# A helical minibinder against a Pseudomonas immunity protein

The binder covered a mostly helical surface of a Pseudomonas contact-dependent growth inhibition immunity protein, where aromatic side chains and a cysteine lay among acidic residues and adjoining loops. The 68-residue minibinder laid two helices across this surface.

Target sequence: MVGEEYGDKDGSNKQDVKQDFEELFQFFGCYFHQDWMCMHNTADEVIQSFFMESYVDSILEVRTQIMVLLSSNKKEVELRQFLLSDMYCSYCYWFEWASGESWLLHILDLFDRQLLSLKA

Starting binder sequence: SELDELREHKEAQEEVFERKIRRILSSGELSDEEKAKQIRVARKQLLRFIVHINKEIREAEEELRRRQ

Co-folded model of the target and the binder:
Amino acid sequence: MVGEEYGDKDGSNKQDVKQDFEELFQFFGCYFHQDWMCMHNTADEVIQSFFMESYVDSILEVRTQIMVLLSSNKKEVELRQFLLSDMYCSYCYWFEWASGESWLLHILDLFDRQLLSLKA
Amino acid sequence: SELDELREHKEAQEEVFERKIRRILSSGELSDEEKAKQIRVARKQLLRFIVHINKEIREAEEELRRRQ
């Protein structure tokens, strides 16, 4: 295992969005932008708008990348930095959720419910 | 700076979008009709973001001028 990423290890490199997280980058950056509350009252409503606009393949890909993120076992400080700085997520989840992990697990539940409803 | 970060975010989203379009076009599993549908959705999502990020960039540019 390589001990360091080549070239650029800073978490703020927007052009070095790892291929494992490109769909997640679009999801967080485009839907949880700085003015997201002008469009929606709650974070869950933002997620519902993504479901309404997106094809099922995109929903599945984002779900997969959330699972990859969770499996990385980032500590809360690292997870917050990843979401806010690397993914440009402007939602202050700690106001409503005990941790980023707990919010991401809630998101997965919403995704699973949406995917089930599409099969019905 | 805030302005630099907004511009970098916009550029990064545009680059990711272009890669997504190329992946859709090169799919061996999607029909041409399915490809067109998926591209239209991705483009609409990007356009909405572009309208938003350009507004933020203009506001940041105006604030910078006001402070000079």

The binder's first helix ran past target Glu22, Phe25 and Tyr88, while its second stretched from target Tyr55 past Cys30 to Asp35. All structures and changes in binding were computed from modelled interfaces rather than measured. Each variant was made from, and compared with, the best design so far, called the working design.

## The first helix beside target Phe25

Binder His9, which lay against target Phe25, Gly29 and Tyr88, was changed to Met. Predicted affinity decreased, and the starting design was kept. Methionine reached both aromatic rings but not target Gly29, and contacts shifted elsewhere, including loss of the hydrogen bond from binder Gln38 to target Asp57. The flat histidine ring may have fitted this site better than a flexible chain.

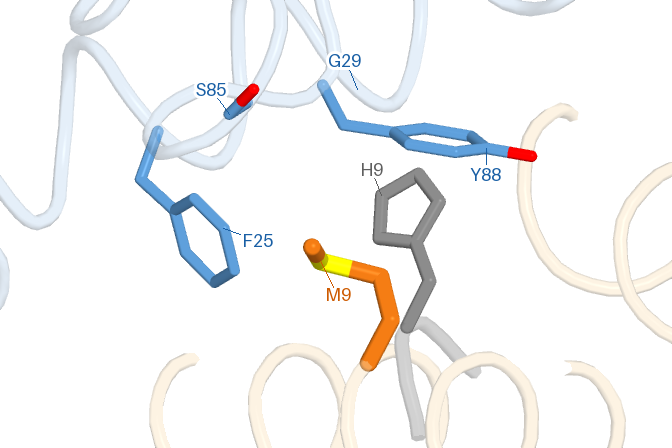
Binder His9 to Met near target Phe25, Gly29 and Tyr88, with the old side chain gray, the new one orange and target residues blue. These views use one predicted model apiece and draw its polar contacts as dashes; some don't hold up in repeat predictions, and the text doesn't count them.

The replacement Ala12 to Gly removed a binder methyl group that rested on target Phe25. It was predicted to be beneficial and entered the working design. Glycine only grazed the ring and no new contacts appeared, so the contacts did not explain the gain.

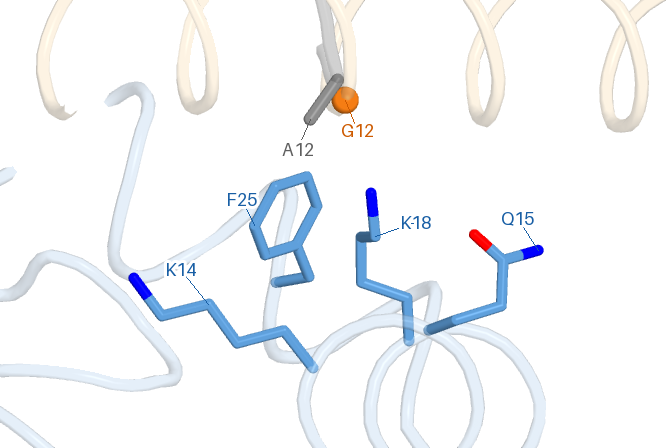
Binder Ala12 to Gly, with target Lys14, Gln15, Lys18 and Phe25.

## The edges at target Tyr55, Tyr88 and Asp35

In the binder's second helix, Lys37 to Asp reversed the charge of a residue with no stable target contact. The variant was expected to be a weaker binder and was set aside. Aspartate just brushed target Tyr55, and its negative charge may have been unfavorable near a surface carrying target Glu53 and Asp57.

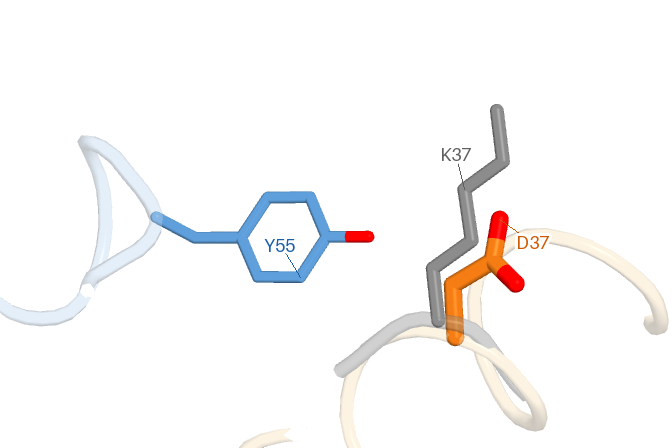
Binder Lys37 to Asp beside target Tyr55.

The next variant combined Glu5 to Phe with Glu56 to His. Binder Glu5, early in the first helix, had scarcely reached target Tyr88, while binder Glu56, in the second, lay against target Gln34 and near the like charge of Asp35. The pair came out ahead in the prediction and was carried forward. Phenylalanine settled against target Tyr88, and histidine hydrogen-bonded to target Asp35, although binder Lys55 lost its salt bridge to that residue. Aromatic packing, relief of repulsion or both could have accounted for the gain.

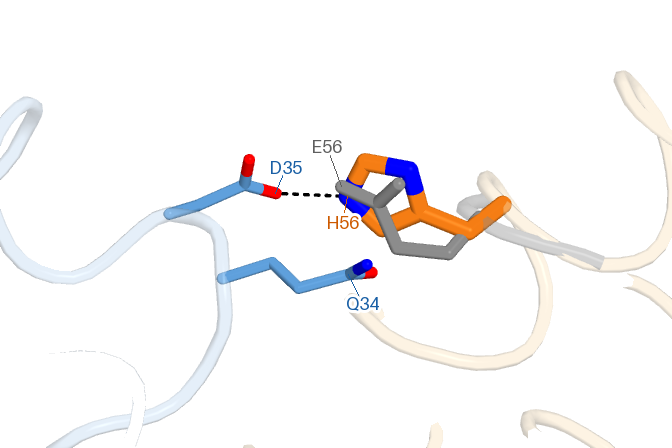
Binder Glu56 to His beside target Gln34 and Asp35.

Binder Gln38, which leaned on target Tyr55 and hydrogen-bonded to Asp57, was changed to Arg. The replacement was predicted to be neutral and was not adopted. Arginine formed a salt bridge with target Asp57 and kept the tyrosine contact. Exchanging one polar interaction for another perhaps offered little net advantage.

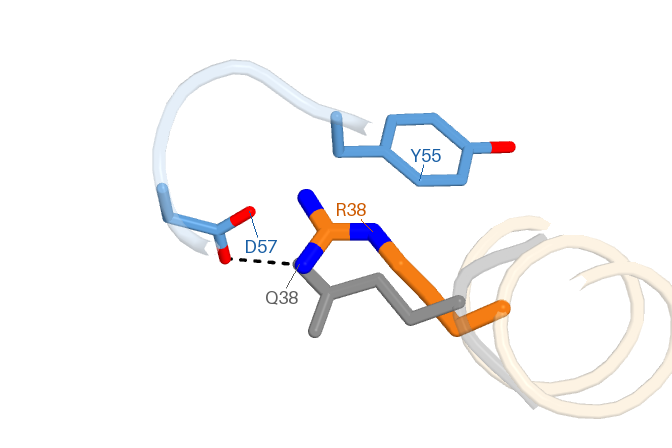
Binder Gln38 to Arg, with target Tyr55 and Asp57.

## From target Gln26 across to Glu53

Gln13 to Phe and Val16 to Trp were made together in the first helix. Binder Gln13 had hydrogen-bonded to the backbone of target Phe25 and contacted Phe25 and Cys30, while binder Val16 sat against target Glu22, Phe25 and Gln26. Predicted affinity decreased sharply, and the working design stood. The variant could not be placed reliably on the target. Crowding by the large rings and loss of the hydrogen bond were both plausible causes.

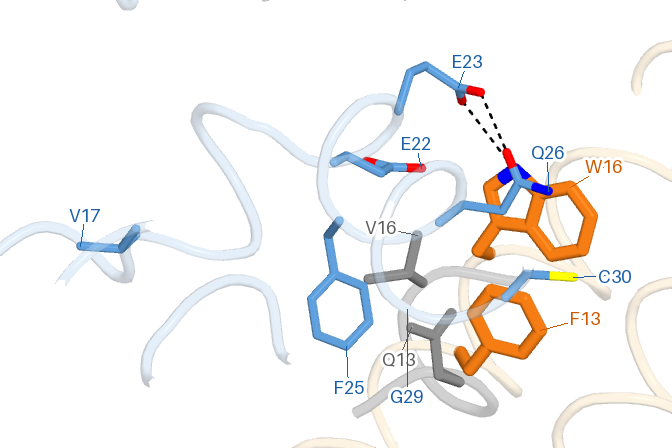
Binder Gln13 to Phe and Val16 to Trp, with target Glu22, Phe25, Gln26 and Cys30.

Glu8 to Gly and Val16 to Ala shortened binder side chains in the same helix. The glutamate had skimmed target Lys14 and Tyr88, and the valine had met target Glu22, Phe25 and Gln26. Predicted affinity was essentially unchanged, so the variant was not kept. Alanine reached the same residues as valine, suggesting that a methyl group sufficed there, while glycine retained only a faint contact with target Tyr88.

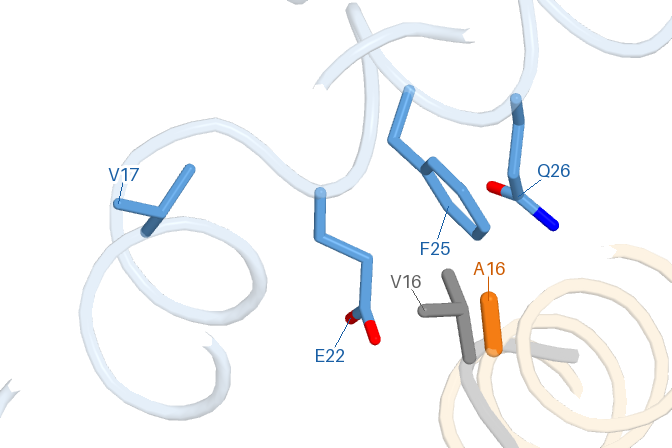
Binder Val16 to Ala among target Val17, Glu22, Phe25 and Gln26.

Another variant carried Phe5 to Lys, Ile24 to Asp and Val41 to Lys. The phenylalanine had rested on target Tyr88 and the valine, in the second helix, on target Tyr55, while the isoleucine, in the first, had no lasting target contact. The variant was predicted to bind much more weakly and was dropped. Binder Lys41 hydrogen-bonded to the backbone of target Glu53, but binder Lys5 hardly reached the Tyr88 ring, and polar links to target Glu23, Ser54 and Asp57 disappeared. Binder Asp24, also off the interface, may have unsettled the fold by putting a charge in place of a hydrophobic group.

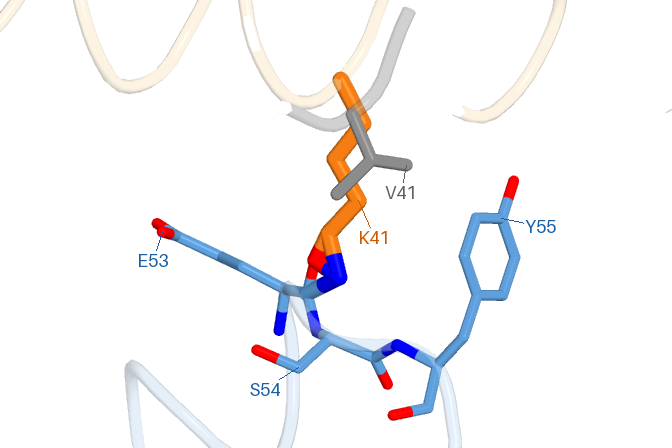
Binder Val41 to Lys beside target Glu53, Ser54 and Tyr55.

Val16 to Ala and Gln38 to Arg, at the sites facing target Phe25 and Asp57 respectively, were then combined with Gln45 to Lys. Binder Gln45, in the second helix, had hydrogen-bonded to target Tyr31 and Ser54. Predicted affinity increased, and this became the working design. Lysine kept the bond to target Ser54 and lay along Tyr31 and Glu53, arginine paired with target Asp57, and alanine preserved the valine's contacts. Added positive charge probably suited this acidic patch. The earlier neutral results pointed toward binder Lys45, but it was not tested alone.

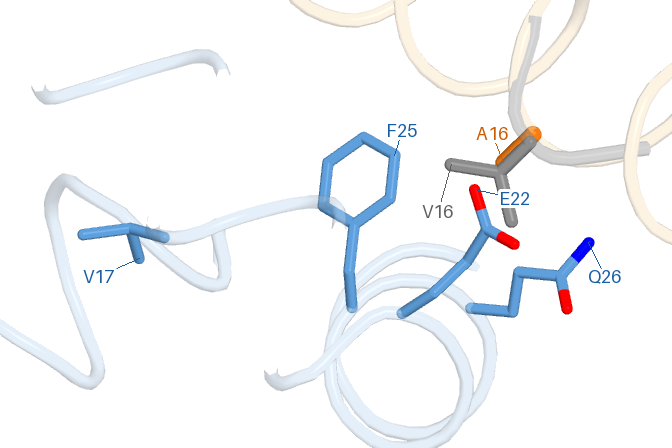
Binder Val16 to Ala facing target Glu22, Phe25 and Gln26.

## The target helix from Glu22 to Cys30

Phe5 to Glu, Arg23 to Lys and Phe49 to Leu were introduced together. Binder Phe5 had contacted target Tyr88, the arginine had formed salt bridges with target Glu22 and Glu23, and binder Phe49, in the second helix, had covered target Cys30. The variant came out level in the prediction and was not adopted. Glutamate largely lost the tyrosine contact and lysine turned to target Glu61, while leucine met target Gly29, Cys30 and His33. Gains and losses may have cancelled.

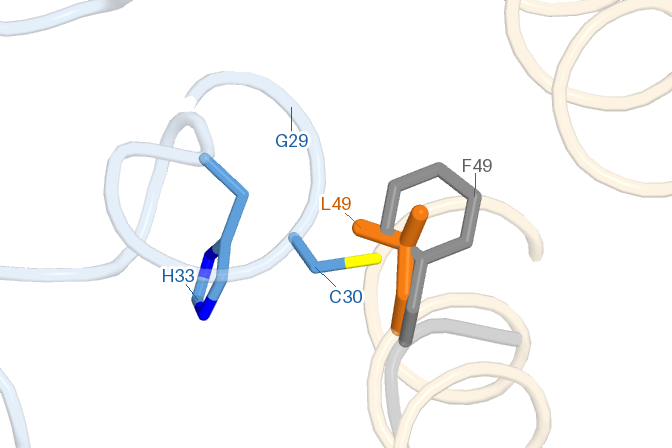
Binder Phe49 to Leu, with target Gly29, Cys30 and His33.

Binder Ala16, nestled against target Glu22, Phe25 and Gln26, was changed to Lys. This replacement was predicted to be strongly deleterious, and alanine stayed. No dependable bound arrangement emerged. Despite the nearby target acids, the site probably lacked room for a long, charged side chain, consistent with the earlier variant carrying tryptophan there.

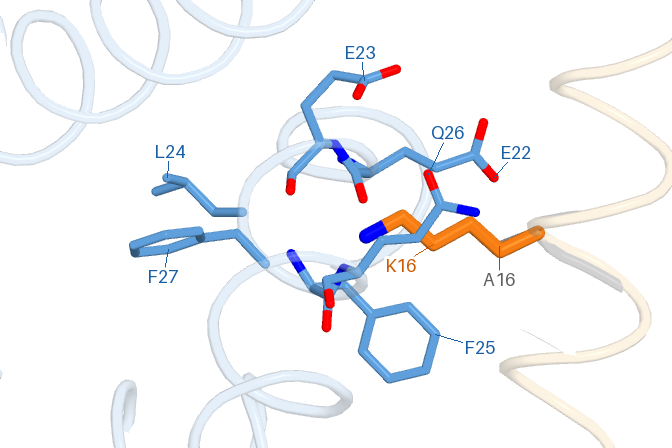
Binder Ala16 to Lys, laid onto the earlier design's pose, near target Glu22, Glu23, Phe25 and Gln26.

Leu6 to Met, Gln13 to Val and Lys37 to Arg followed. The leucine had grazed target Gln34, the glutamine had bonded to the backbone of target Phe25, and the lysine by now lay against target Tyr55. The variant came out far behind in the prediction and was discarded. Methionine and arginine made only glancing contacts. Valine still touched target Phe25 but lost the hydrogen bond and the Cys30 contact, and binder His9 slipped off the Phe25 ring. The missing bond was a likely cause, though not an isolated one.

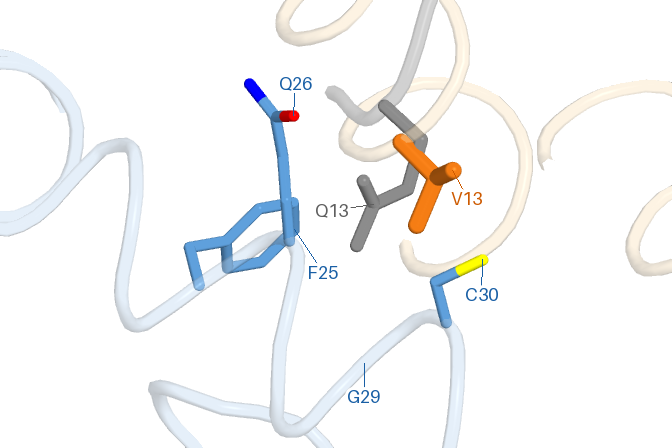
Binder Gln13 to Val, with target Phe25, Gln26, Gly29 and Cys30.

## The flanking tyrosines and the surface between them

Lys37 to Gly removed a binder side chain lying on target Tyr55. The replacement was predicted to be neutral, and lysine was retained. Glycine scarcely met the ring, so that contact appeared dispensable. The earlier penalty for aspartate therefore more likely reflected the added acid than the lost lysine.

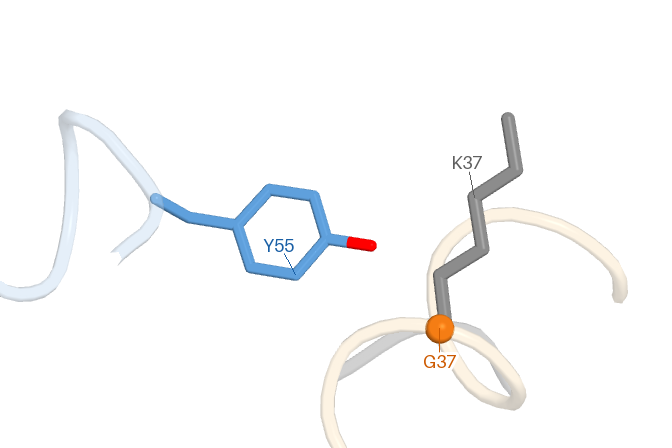
Binder Lys37 to Gly beside target Tyr55.

Phe5 to Arg, Arg38 to Gln and Phe49 to Leu altered binder residues that contacted target Tyr88, Asp57 and Cys30, respectively. The variant was expected to bind about as tightly as the working design, which remained in place. Binder Arg5 lay along target Tyr88 and hydrogen-bonded to the backbone of Leu84 and Ser85. Glutamine hydrogen-bonded to target Asp57, and leucine again met target Gly29, Cys30 and His33. These sites seemed to accept alternative ways of reaching the same partners.

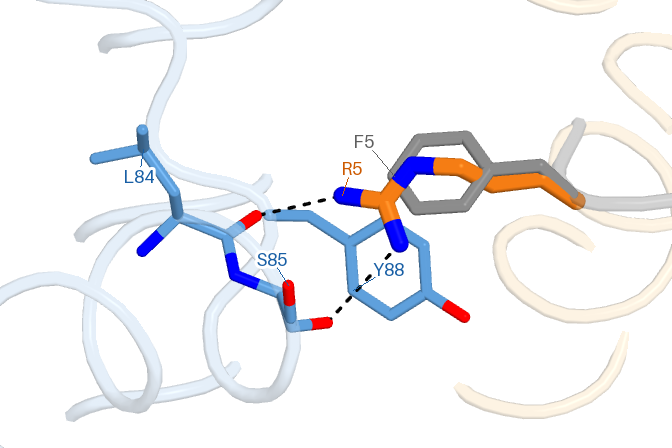
Binder Phe5 to Arg, with target Leu84, Ser85 and Tyr88.

Leu6 to Ile was combined with Val41 to Arg and Phe49 to His. The leucine had brushed target Gln34, while the valine and phenylalanine had covered target Tyr55 and Cys30. The variant was predicted to bind more weakly and was set aside. Isoleucine made no stable contact, and arginine and histidine hydrogen-bonded to the backbone of target Glu53 and Cys30, respectively. Binder Lys45 lost its contact with target Tyr31, and binder His52 its bond to target Asp35. The new bonds may not have repaid the cost of removing polar groups from water.

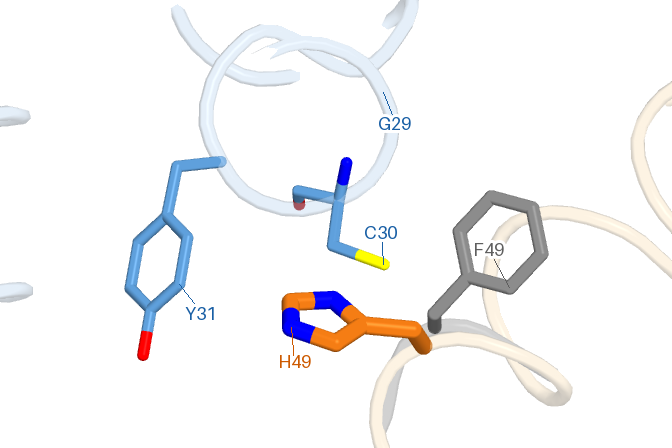
Binder Phe49 to His beside target Gly29, Cys30 and Tyr31.

Gln13 to Arg was paired with Lys55 to Ile. The binder's glutamine had contacted target Cys30 and bonded to the Phe25 backbone, whereas its lysine only just reached target Asp35. The variant was expected to be a much weaker binder and was not kept. Isoleucine had no steady partner. Arginine preserved the backbone bond but met target Gly29 instead of Cys30, and binder His9 lost contact with target Phe25 and Gly29. The longer side chain may have displaced its neighbor, suggesting that fit mattered at position 13 as well as hydrogen bonding.

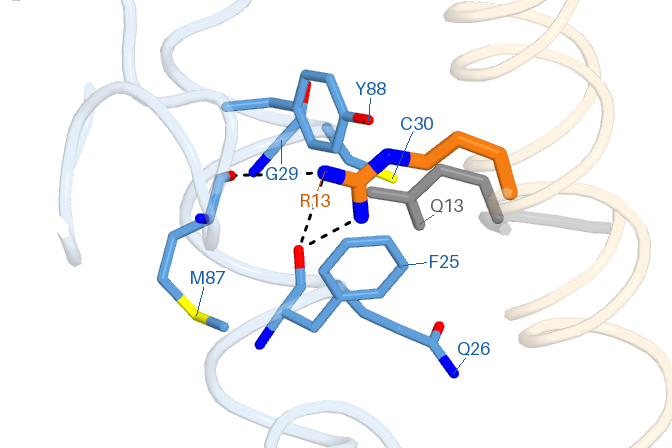
Binder Gln13 to Arg, with target Phe25, Gly29, Cys30 and Tyr88.

## The interface as a whole

The best design carried Glu5 to Phe, Ala12 to Gly, Val16 to Ala, Gln38 to Arg, Gln45 to Lys and Glu56 to His. It was predicted to bind far more tightly than the starting design, with a confidently modelled interface.

Final binder sequence: SELDFLREHKEGQEEAFERKIRRILSSGELSDEEKAKRIRVARKKLLRFIVHINKHIREAEEELRRRQ

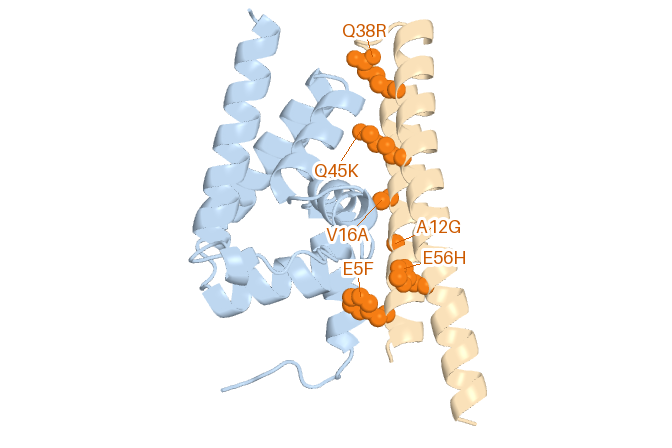
The final complex, with the target pale blue, the binder pale orange and side chains that differ from the start shown as orange spheres.

The predictions favored a close-fitting first helix over target Phe25, with binder His9, a backbone-bonding Gln13 and small residues at positions 12 and 16. Basic binder residues at 19, 20 and 23 faced target Glu22 and Glu23, and those at 38, 45 and 48 faced target Glu53 and Asp57. Hydrophobic side chains at binder positions 41 and 49 covered target Tyr55 and Cys30, while histidines at 52 and 56 bonded to target Asp35. Binder positions 5 and 38 appeared more tolerant.

The predictions disfavored methionine at binder position 9, lysine at 16 and an acid at 37. Less directly, through combined replacements, they also argued against replacing Gln13, adding bulk at 16, or putting charged or polar groups at 24, 41 and 49.